Side-chain replacements in a minibinder against a bacterial pyridoxamine 5'-phosphate oxidase putative domain-containing protein

The target was a bacterial protein annotated with a putative pyridoxamine 5'-phosphate oxidase domain.

Target sequence: MEIRHSADELLGRFKRGSTGILGTVNTNTNESRLRVMYYGVDDDFNCYMMSTKGSPKVEQISMCSSVAFLIFVVEEPYDLSWEIEVNGQAVFLDNDSEIQIALKTMMDRNPFADVALESGITRQFDFFKLIPVTIRFRIYGEALQGNEPTILEFDSNKMP

Starting binder, 63 residues: SLLSPKQRKENFKEIRQILSDYFKKKIDEVKAAGGADAKEKIKELRDLKKAMMAFIDPIEANQ

Predicted starting complex, target first:
């Protein structure tokens, strides 16, 4: 019997988290790099993130937009623990409307987005949107029983 | 372009200063306008500043 989880369940789990691990590739060195990122996820599974200008991850994304993003949650009992892995394309946001959406999605509260724009701190950051190509979801107890992850595939024709 | 660790630390000081200046201005405006609800408005601004700093500060640690 095959175990399947709905996209709505995955989205609900994804929206409860606030941090994950972003993977990027340095194409000059072929080095893979990981770091923790705050994120927000919209109803289409796009993830919004921000990083200070001039950071290594921003340079790496600009050279190679194919990225990975992982969140995982340890539950009680442990076999209910789960993870979501996204493979997709990172696209930088360059106008106030898109940046406002990103901030609102990451911060829960509209006043944060308005303050960030009005104060001008947004000029100190690069904002980007991770557009999913493939999302893999697994519950650890199910994986230990030999079950495959739930996989969502996204239409590449809707990518910028 | 890539910034050194020292340059990135200096940029975060600027980010914190920009936010501090913004909230000081907003609080001073509420004090100047006065009114029965000035204390509550100032508390809301201080709480929002604290929440924004809590969101921004961890970003300094990531790469």
């Amino acid at each position: 019997m095959e175990i399947r989880h709905s996209a709505d369940e995955l989205l609900g789990r994804f929206k409860r988290g606030s941090t994950g691990i972003l993977g990027t590739v340095n194409t000059n060195t072929n080095e893979s790099r990981l770091r923790v990122m705050y994120y927000g996820v919209d109803d289409d599974f796009n993830c919004y993130m921000m990083s200070t200008k001039g950071s290594p991850k921003v340079e790496q994304i600009s050279m190679c937009s194919s990225v990975a993003f992982l969140i995982f949650v340890v539950e009680e009992p442990y076999d209910l623990s789960w993870e979501i892995e996204v493979n997709g394309q990172a696209v930088f946001l360059d106008n106030d409307s898109e940046i406002q959406i990103a901030l609102k999605t990451m911060m829960d509260r509209n006043p944060f987005a308005d303050v960030a724009l009005e104060s001008g701190i947004t000029r100190q950051f690069d904002f980007f949107k991770l557009i999913p190509v493939t999302i893999r979801f697994r519950i650890y107890g199910e994986a230990l029983q030999g079950n495959e992850p739930t996989i969502l595939e996204f239409d590449s024709n809707k990518m910028p | 372009s890539l910034l050194s660790p020292k340059q990135r630390k200096e940029n975060f000081k600027e980010i914190r200063q920009i936010l501090s200046d913004y909230f000081k201005k907003k609080i001073d405006e509420v004090k100047a306008a006065g009114g029965a609800d000035a204390k509550e408005k100032i508390k809301e601004l201080r709480d929002l500043k604290k929440a924004m700093m809590a969101f921004i500060d961890p970003i300094e640690a990531n790469q």

The site on the target included strand residues such as Tyr38 and Thr52, the Lys53–Ser55 loop, and helical residues around Pro56 and from Phe112 to Gln124. The binder met it with two helices and both terminal loops. All structures and outcomes were model predictions, and experiments might show otherwise. Each mutant was compared with the template, the best design up to that point. Replacements always refer to the binder.

1. R8K+Y22L+M52N+I59V altered both helices. Arg8 had touched target Ser55, Met52 target Phe112 and Val115, and Ile59 target Phe125. Tyr22 had lain against target Val115, Glu118 and Ser119, hydrogen-bonding to Glu118. Under these replacements, predicted binding was far worse. The mutant could not be placed reliably on the target. Losing the tyrosine hydroxyl and some hydrophobic bulk may have contributed.

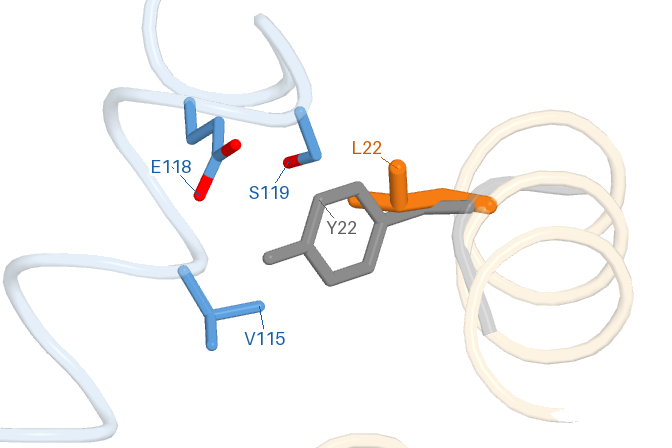
Y22L near target Val115, Glu118 and Ser119, overlaid on the template's pose, with the old side chain gray, the new one orange and target residues blue. Only one of the repeated predictions is pictured each time, with dashes for its possible hydrogen bonds; only those that persist from model to model count as bonds in the text.

2. L2F enlarged an N-terminal loop residue that had rested on target Pro56 and Glu59. Put simply, the binder was predicted to hold on about as before. The ring only grazed target Gly54 and Glu59, suggesting that extra bulk had little to grip here.

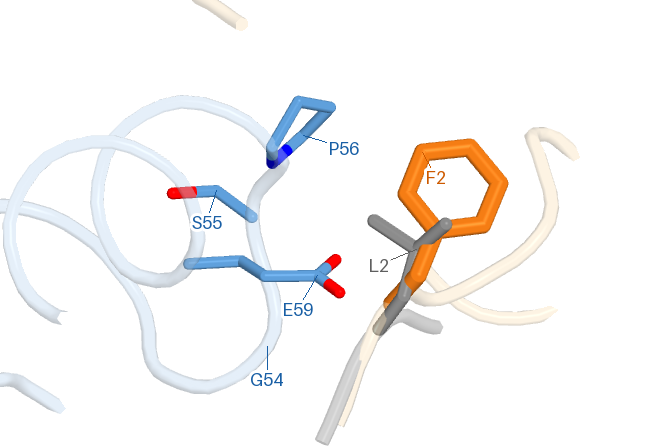
L2F near target Gly54, Ser55, Pro56 and Glu59.

3. F23M removed a helix 1 ring that had touched target Val115. As a result, predicted affinity was neither gained nor lost. Methionine made no lasting contact with the target, so the ring had probably contributed little.

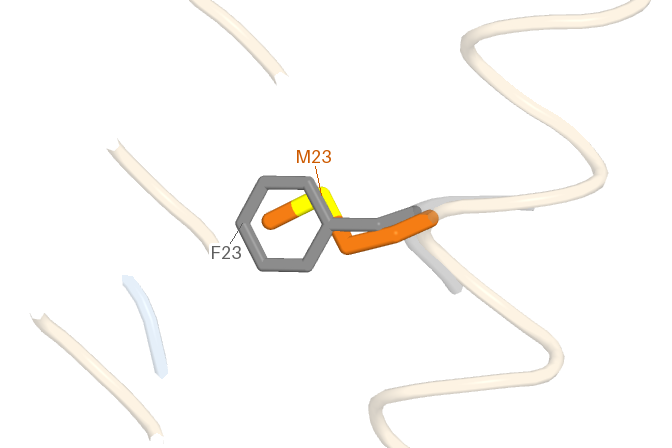
F23M, with the template overlaid on the mutant's pose and no target residue close enough to draw.

4. L2I+R8E+L19A+Y22E replaced Leu2 (on target Pro56 and Glu59), Arg8 (on target Ser55), Leu19 (on target Ile121) and Tyr22 (bonded to target Glu118). Under this set, modelled binding was far worse, and no trustworthy pose emerged. A carboxylate at position 22 might repel target Glu118, and alanine would cover less of target Ile121, but neither effect was isolated.

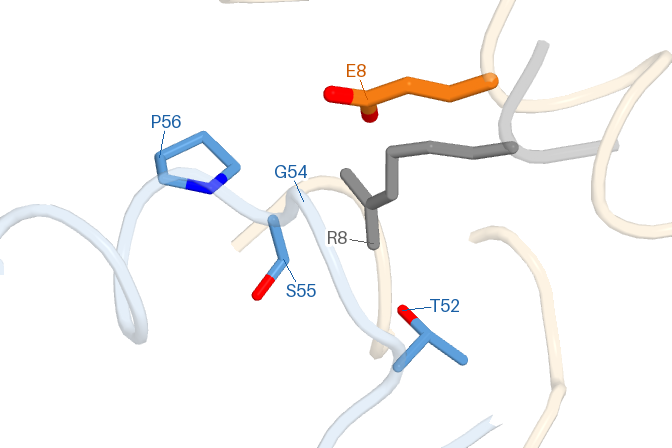
R8E near target Thr52, Gly54, Ser55 and Pro56.

5. L3Y+N11K changed Leu3, which had touched target Gly54 and shared a backbone hydrogen bond with it, and Asn11 in helix 1, which had no stable contact. Put simply, the pair was predicted to make the binder stick more tightly, and this mutant became the template. Tyr3 lay against target Lys53 and hydrogen-bonded to its backbone, Lys11 bonded to target Gln124, and binder Asn62 gained contact with target Val36. The longer side chains probably reached polar partners that the old ones could not.

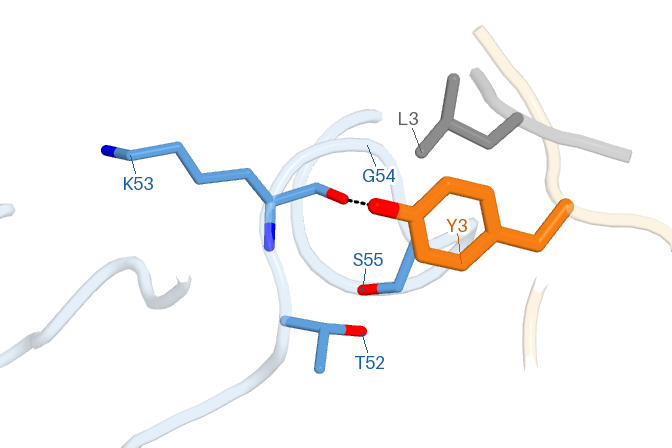
L3Y near target Thr52, Lys53, Gly54 and Ser55.

6. Y22R+F55L removed two rings: Tyr22 from target Val115, Glu118 and Ser119, and Phe55, in helix 2, from target Tyr38, Met107 and Phe112. As a result, much predicted affinity was lost. No dependable pose was found. Although arginine could in principle pair with target Glu118, the broad packing of one or both rings was apparently hard to replace.

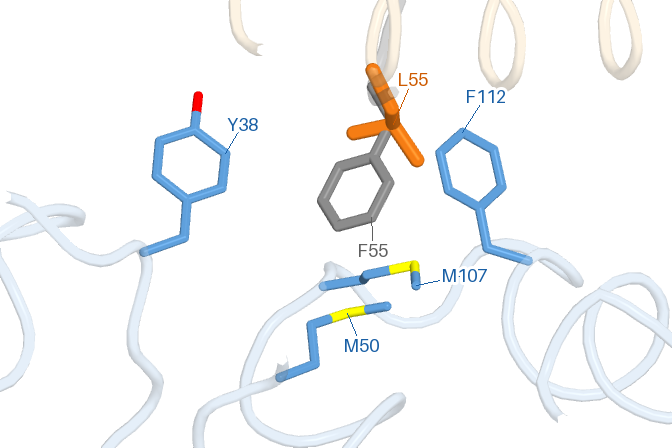
F55L near target Tyr38, Met50, Met107 and Phe112, overlaid on the template's pose.

7. S1H+Y3T changed Ser1, which had brushed target Gly54, and Tyr3, which had bonded to target Lys53. Under this pair, predicted binding was essentially unaffected, and the template stayed. Thr3 made no persistent contact, while His1 hydrogen-bonded to the backbone of target Gly54. One attachment to the loop may have offset the loss of another.

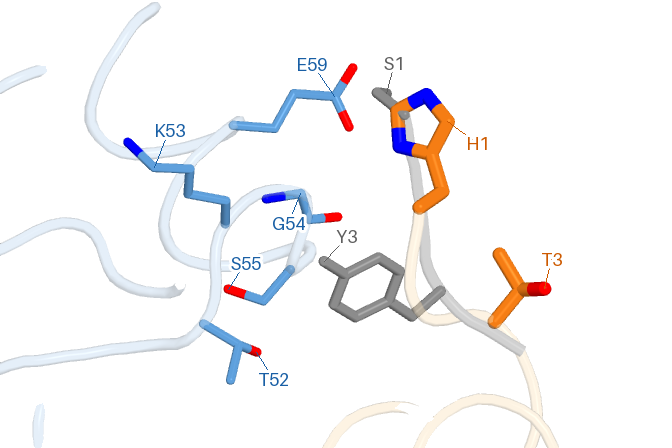
Y3T and S1H near target Thr52, Lys53, Gly54, Ser55 and Glu59.

8. P58F replaced a helix 2 proline that had touched target Tyr38. Put simply, the binder was expected to stick more tightly, and the mutant became the template. Phe58 contacted target Thr19 as well as Tyr38. Binder Tyr3 gained a hydrogen bond to target Thr52 and contact with Ser55 and Pro56, while binder Lys11 lost its bond to target Gln124. The ring probably covered more of the strand surface, and removing proline may also have steadied the helix.

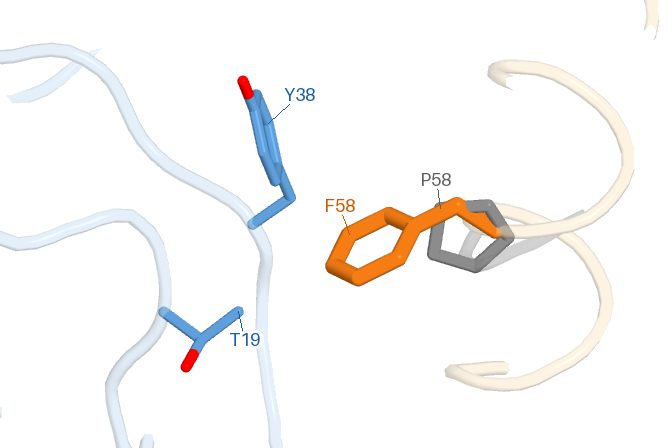
P58F near target Thr19 and Tyr38.

9. F55N+I56V changed neighbors in helix 2. Phe55 had sat among target Tyr38, Met50, Met107 and Phe112, whereas Ile56 had only skimmed target Ile121. As a result of the pair, computed affinity fell sharply. Asn55 and Val56 each touched only target Phe112. Binder Tyr3 shifted to target Lys53 and lost its bond to Thr52, though binder Glu14 gained one to target Gln124. A small polar amide likely filled the hydrophobic patch poorly.

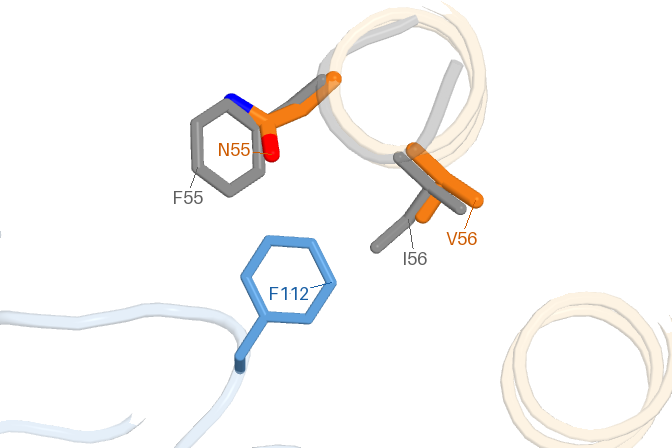
F55N and I56V near target Phe112, with the template overlaid on the mutant's pose.

10. K26R changed a helix 1 lysine whose initial salt bridge with target Glu118 had by now faded to a marginal contact. Under K26R, predicted binding was about the same. Arginine found no consistent partner, suggesting that this charge pair mattered little in the current pose.

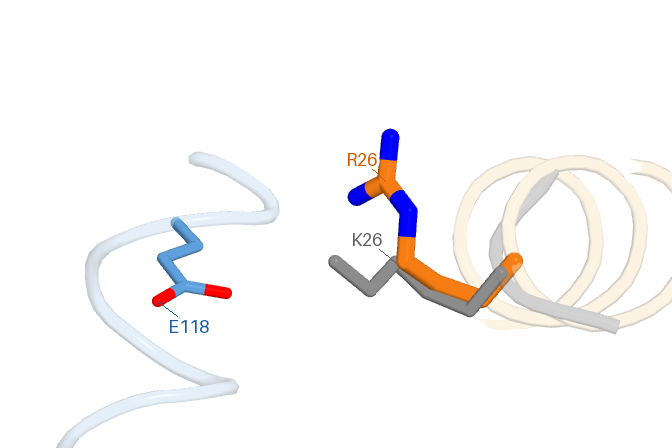
K26R near target Glu118.

11. I15F+F23L+M52S+I56L involved both helices. Ile15 had touched target Ile121, Gln124 and Phe125, Phe23 target Val115, and Met52 target Phe112, Val115 and Ala116. Ile56 had grazed target Ile121. Put simply, the mutant was predicted to stick far less tightly. Phe15 added target Thr52, Leu23 kept target Val115, and Leu56 settled on target Ile121, but Ser52 retained only target Phe112. Binder Tyr3 lost its hold on target Thr52, Gly54 and Ser55. A gap left by serine or crowding by Phe15 could have been responsible.

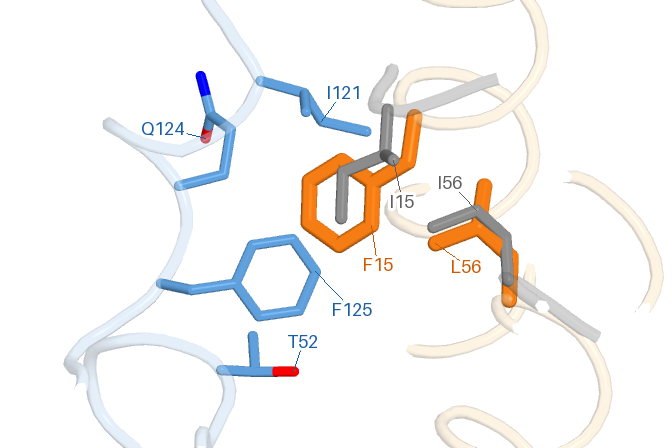
I15F and I56L near target Thr52, Ile121, Gln124 and Phe125.

12. Y3D+L19I+Y22F+F55E replaced Tyr3 (along target Thr52 and Gly54–Pro56), Leu19 (on target Ile121), Tyr22 (bonded to target Glu118) and Phe55 (in the patch around target Met50). As a result, predicted affinity was lost. Ile19 and Phe22 preserved the old packing, though without the hydrogen bond. Asp3 hardly reached target Pro56, and Glu55 kept target Met107 and Phe112 but lost Tyr38 and Met50. Placing a charge against this nonpolar surface was probably part of the cost.

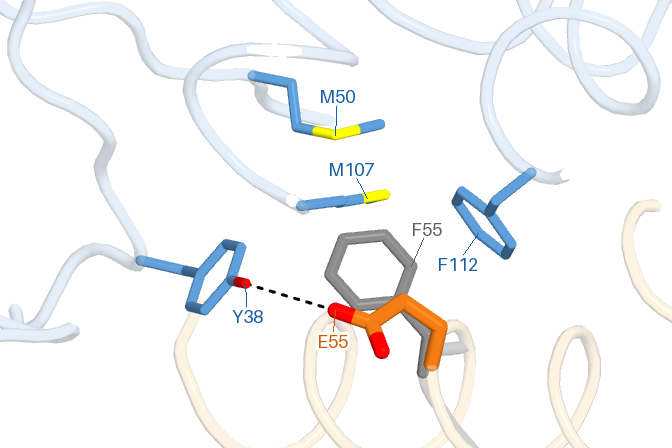
F55E near target Tyr38, Met50, Met107 and Phe112.

13. Y3Q+F23Y changed Tyr3, bonded to target Thr52 and lying along Gly54–Pro56, and Phe23, on target Val115. Under this pair, modelled binding was worse. Tyr23 kept its predecessor's contact, whereas Gln3 touched target Thr52–Pro56 only lightly. The looser hold on the loop seemed the likelier cause, although the added hydroxyl at position 23 was not tested alone.

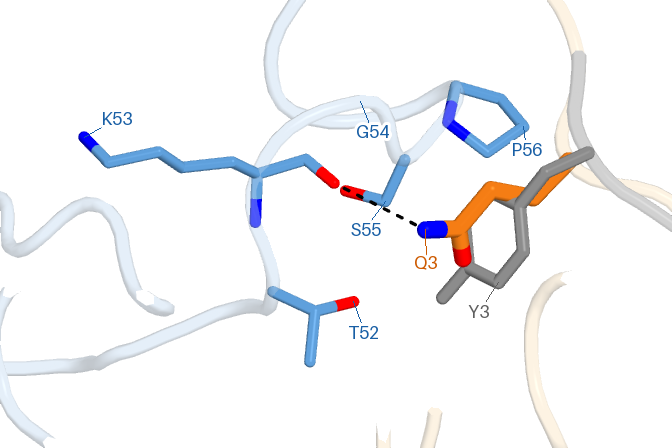
Y3Q near target Thr52, Lys53, Gly54, Ser55 and Pro56.

14. L2A+A51D+M52F+I59M altered the N-terminal loop and helix 2. Leu2 had touched target Pro56, Ala51 had brushed target Arg109, Met52 had covered target Phe112, Val115 and Ala116, and Ile59 had met target Tyr38 and Met50. Put simply, the set was predicted to tighten binding, and it gave the new template. Ala2 kept target Pro56 and added a backbone hydrogen bond to Glu59. Asp51 lay against target Phe112, Phe52 extended to target Ile121, and Met59 bridged target Met50 and Phe125. Binder Tyr3 gained a backbone bond with target Gly54. Fuller hydrophobic packing and a better-seated loop may both have helped.

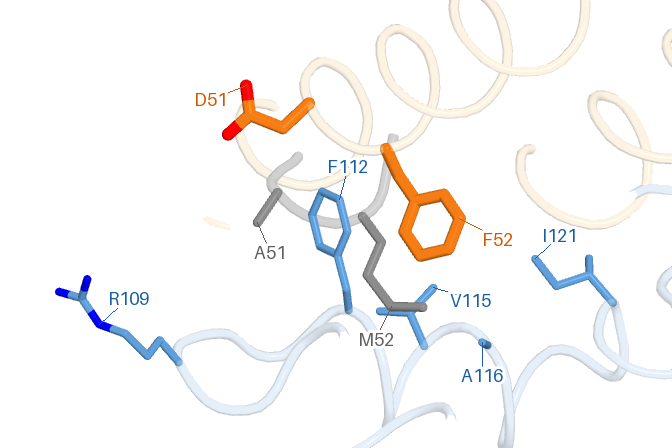
M52F and A51D near target Arg109, Phe112, Val115, Ala116 and Ile121.

15. A2L restored leucine where alanine had touched target Pro56 and bonded through its backbone to target Glu59. As a result, predicted affinity was lost. Leucine contacted both residues but lacked the hydrogen bond. A small side chain probably let the backbone approach more closely, which also fitted the similar showing of leucine and phenylalanine earlier.

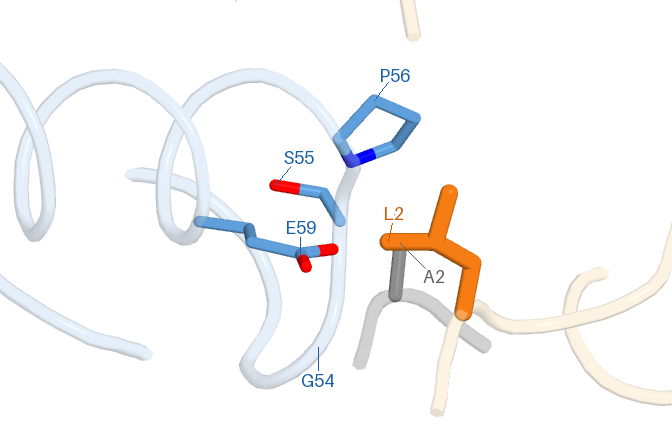
A2L near target Gly54, Ser55, Pro56 and Glu59.

16. M59F put a ring where methionine had spanned target Met50 and Phe125. Under M59F, computed binding was worse. Phenylalanine kept both partners, so local contacts did not explain the result. However, binder Ala2 lost its hold on target Pro56 and Glu59, and binder Tyr3 its backbone bond with target Gly54. The rigid ring may have nudged the binder out of position.

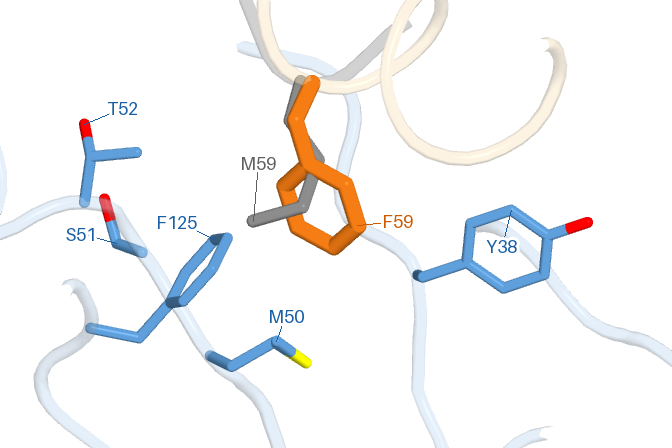
M59F near target Tyr38, Met50, Ser51, Thr52 and Phe125.

The best design was mutant 14, carrying L2A+L3Y+N11K+A51D+M52F+P58F+I59M. Its predicted binding was far better than that of the starting binder, and its interface was modelled with confidence.

Final sequence: SAYSPKQRKEKFKEIRQILSDYFKKKIDEVKAAGGADAKEKIKELRDLKKDFMAFIDFMEANQ

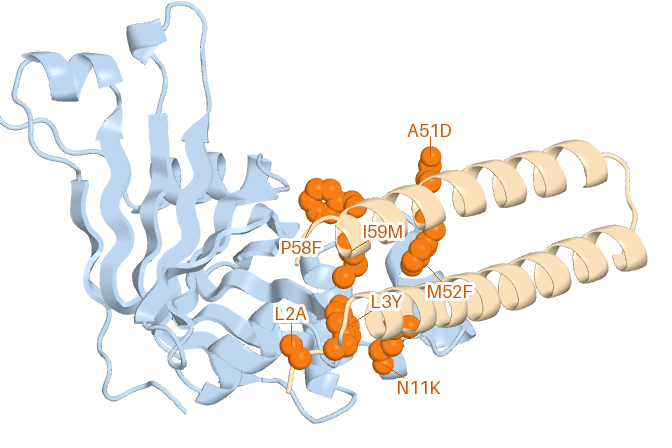
The final complex, with the target pale blue, the binder pale orange and side chains differing from the start as orange spheres.

The predictions favored a broad hydrophobic face on binder helix 2: Phe55 among target Tyr38, Met50, Met107 and Phe112, Phe52 across target Phe112, Val115, Ala116 and Ile121, Phe58 on the strands, and flexible Met59 between target Met50 and Phe125. On helix 1, they favored keeping aliphatic Ile15 and Leu19 against target Phe125 and Ile121, respectively, and Tyr22 bonded to target Glu118. At the N-terminus, small Ala2 and aromatic Tyr3 suited the target's Thr52–Glu59 stretch, where backbone hydrogen bonds were available. Binder positions 23 and 26 tolerated the single replacements tried.

The evidence was most direct for Ala2, Phe58 and Met59, since the other preferences came from combined replacements. The predictions argued against leucine in place of Ala2, a ring at binder position 59, small polar residues at 52, and giving up Tyr22 or Phe55.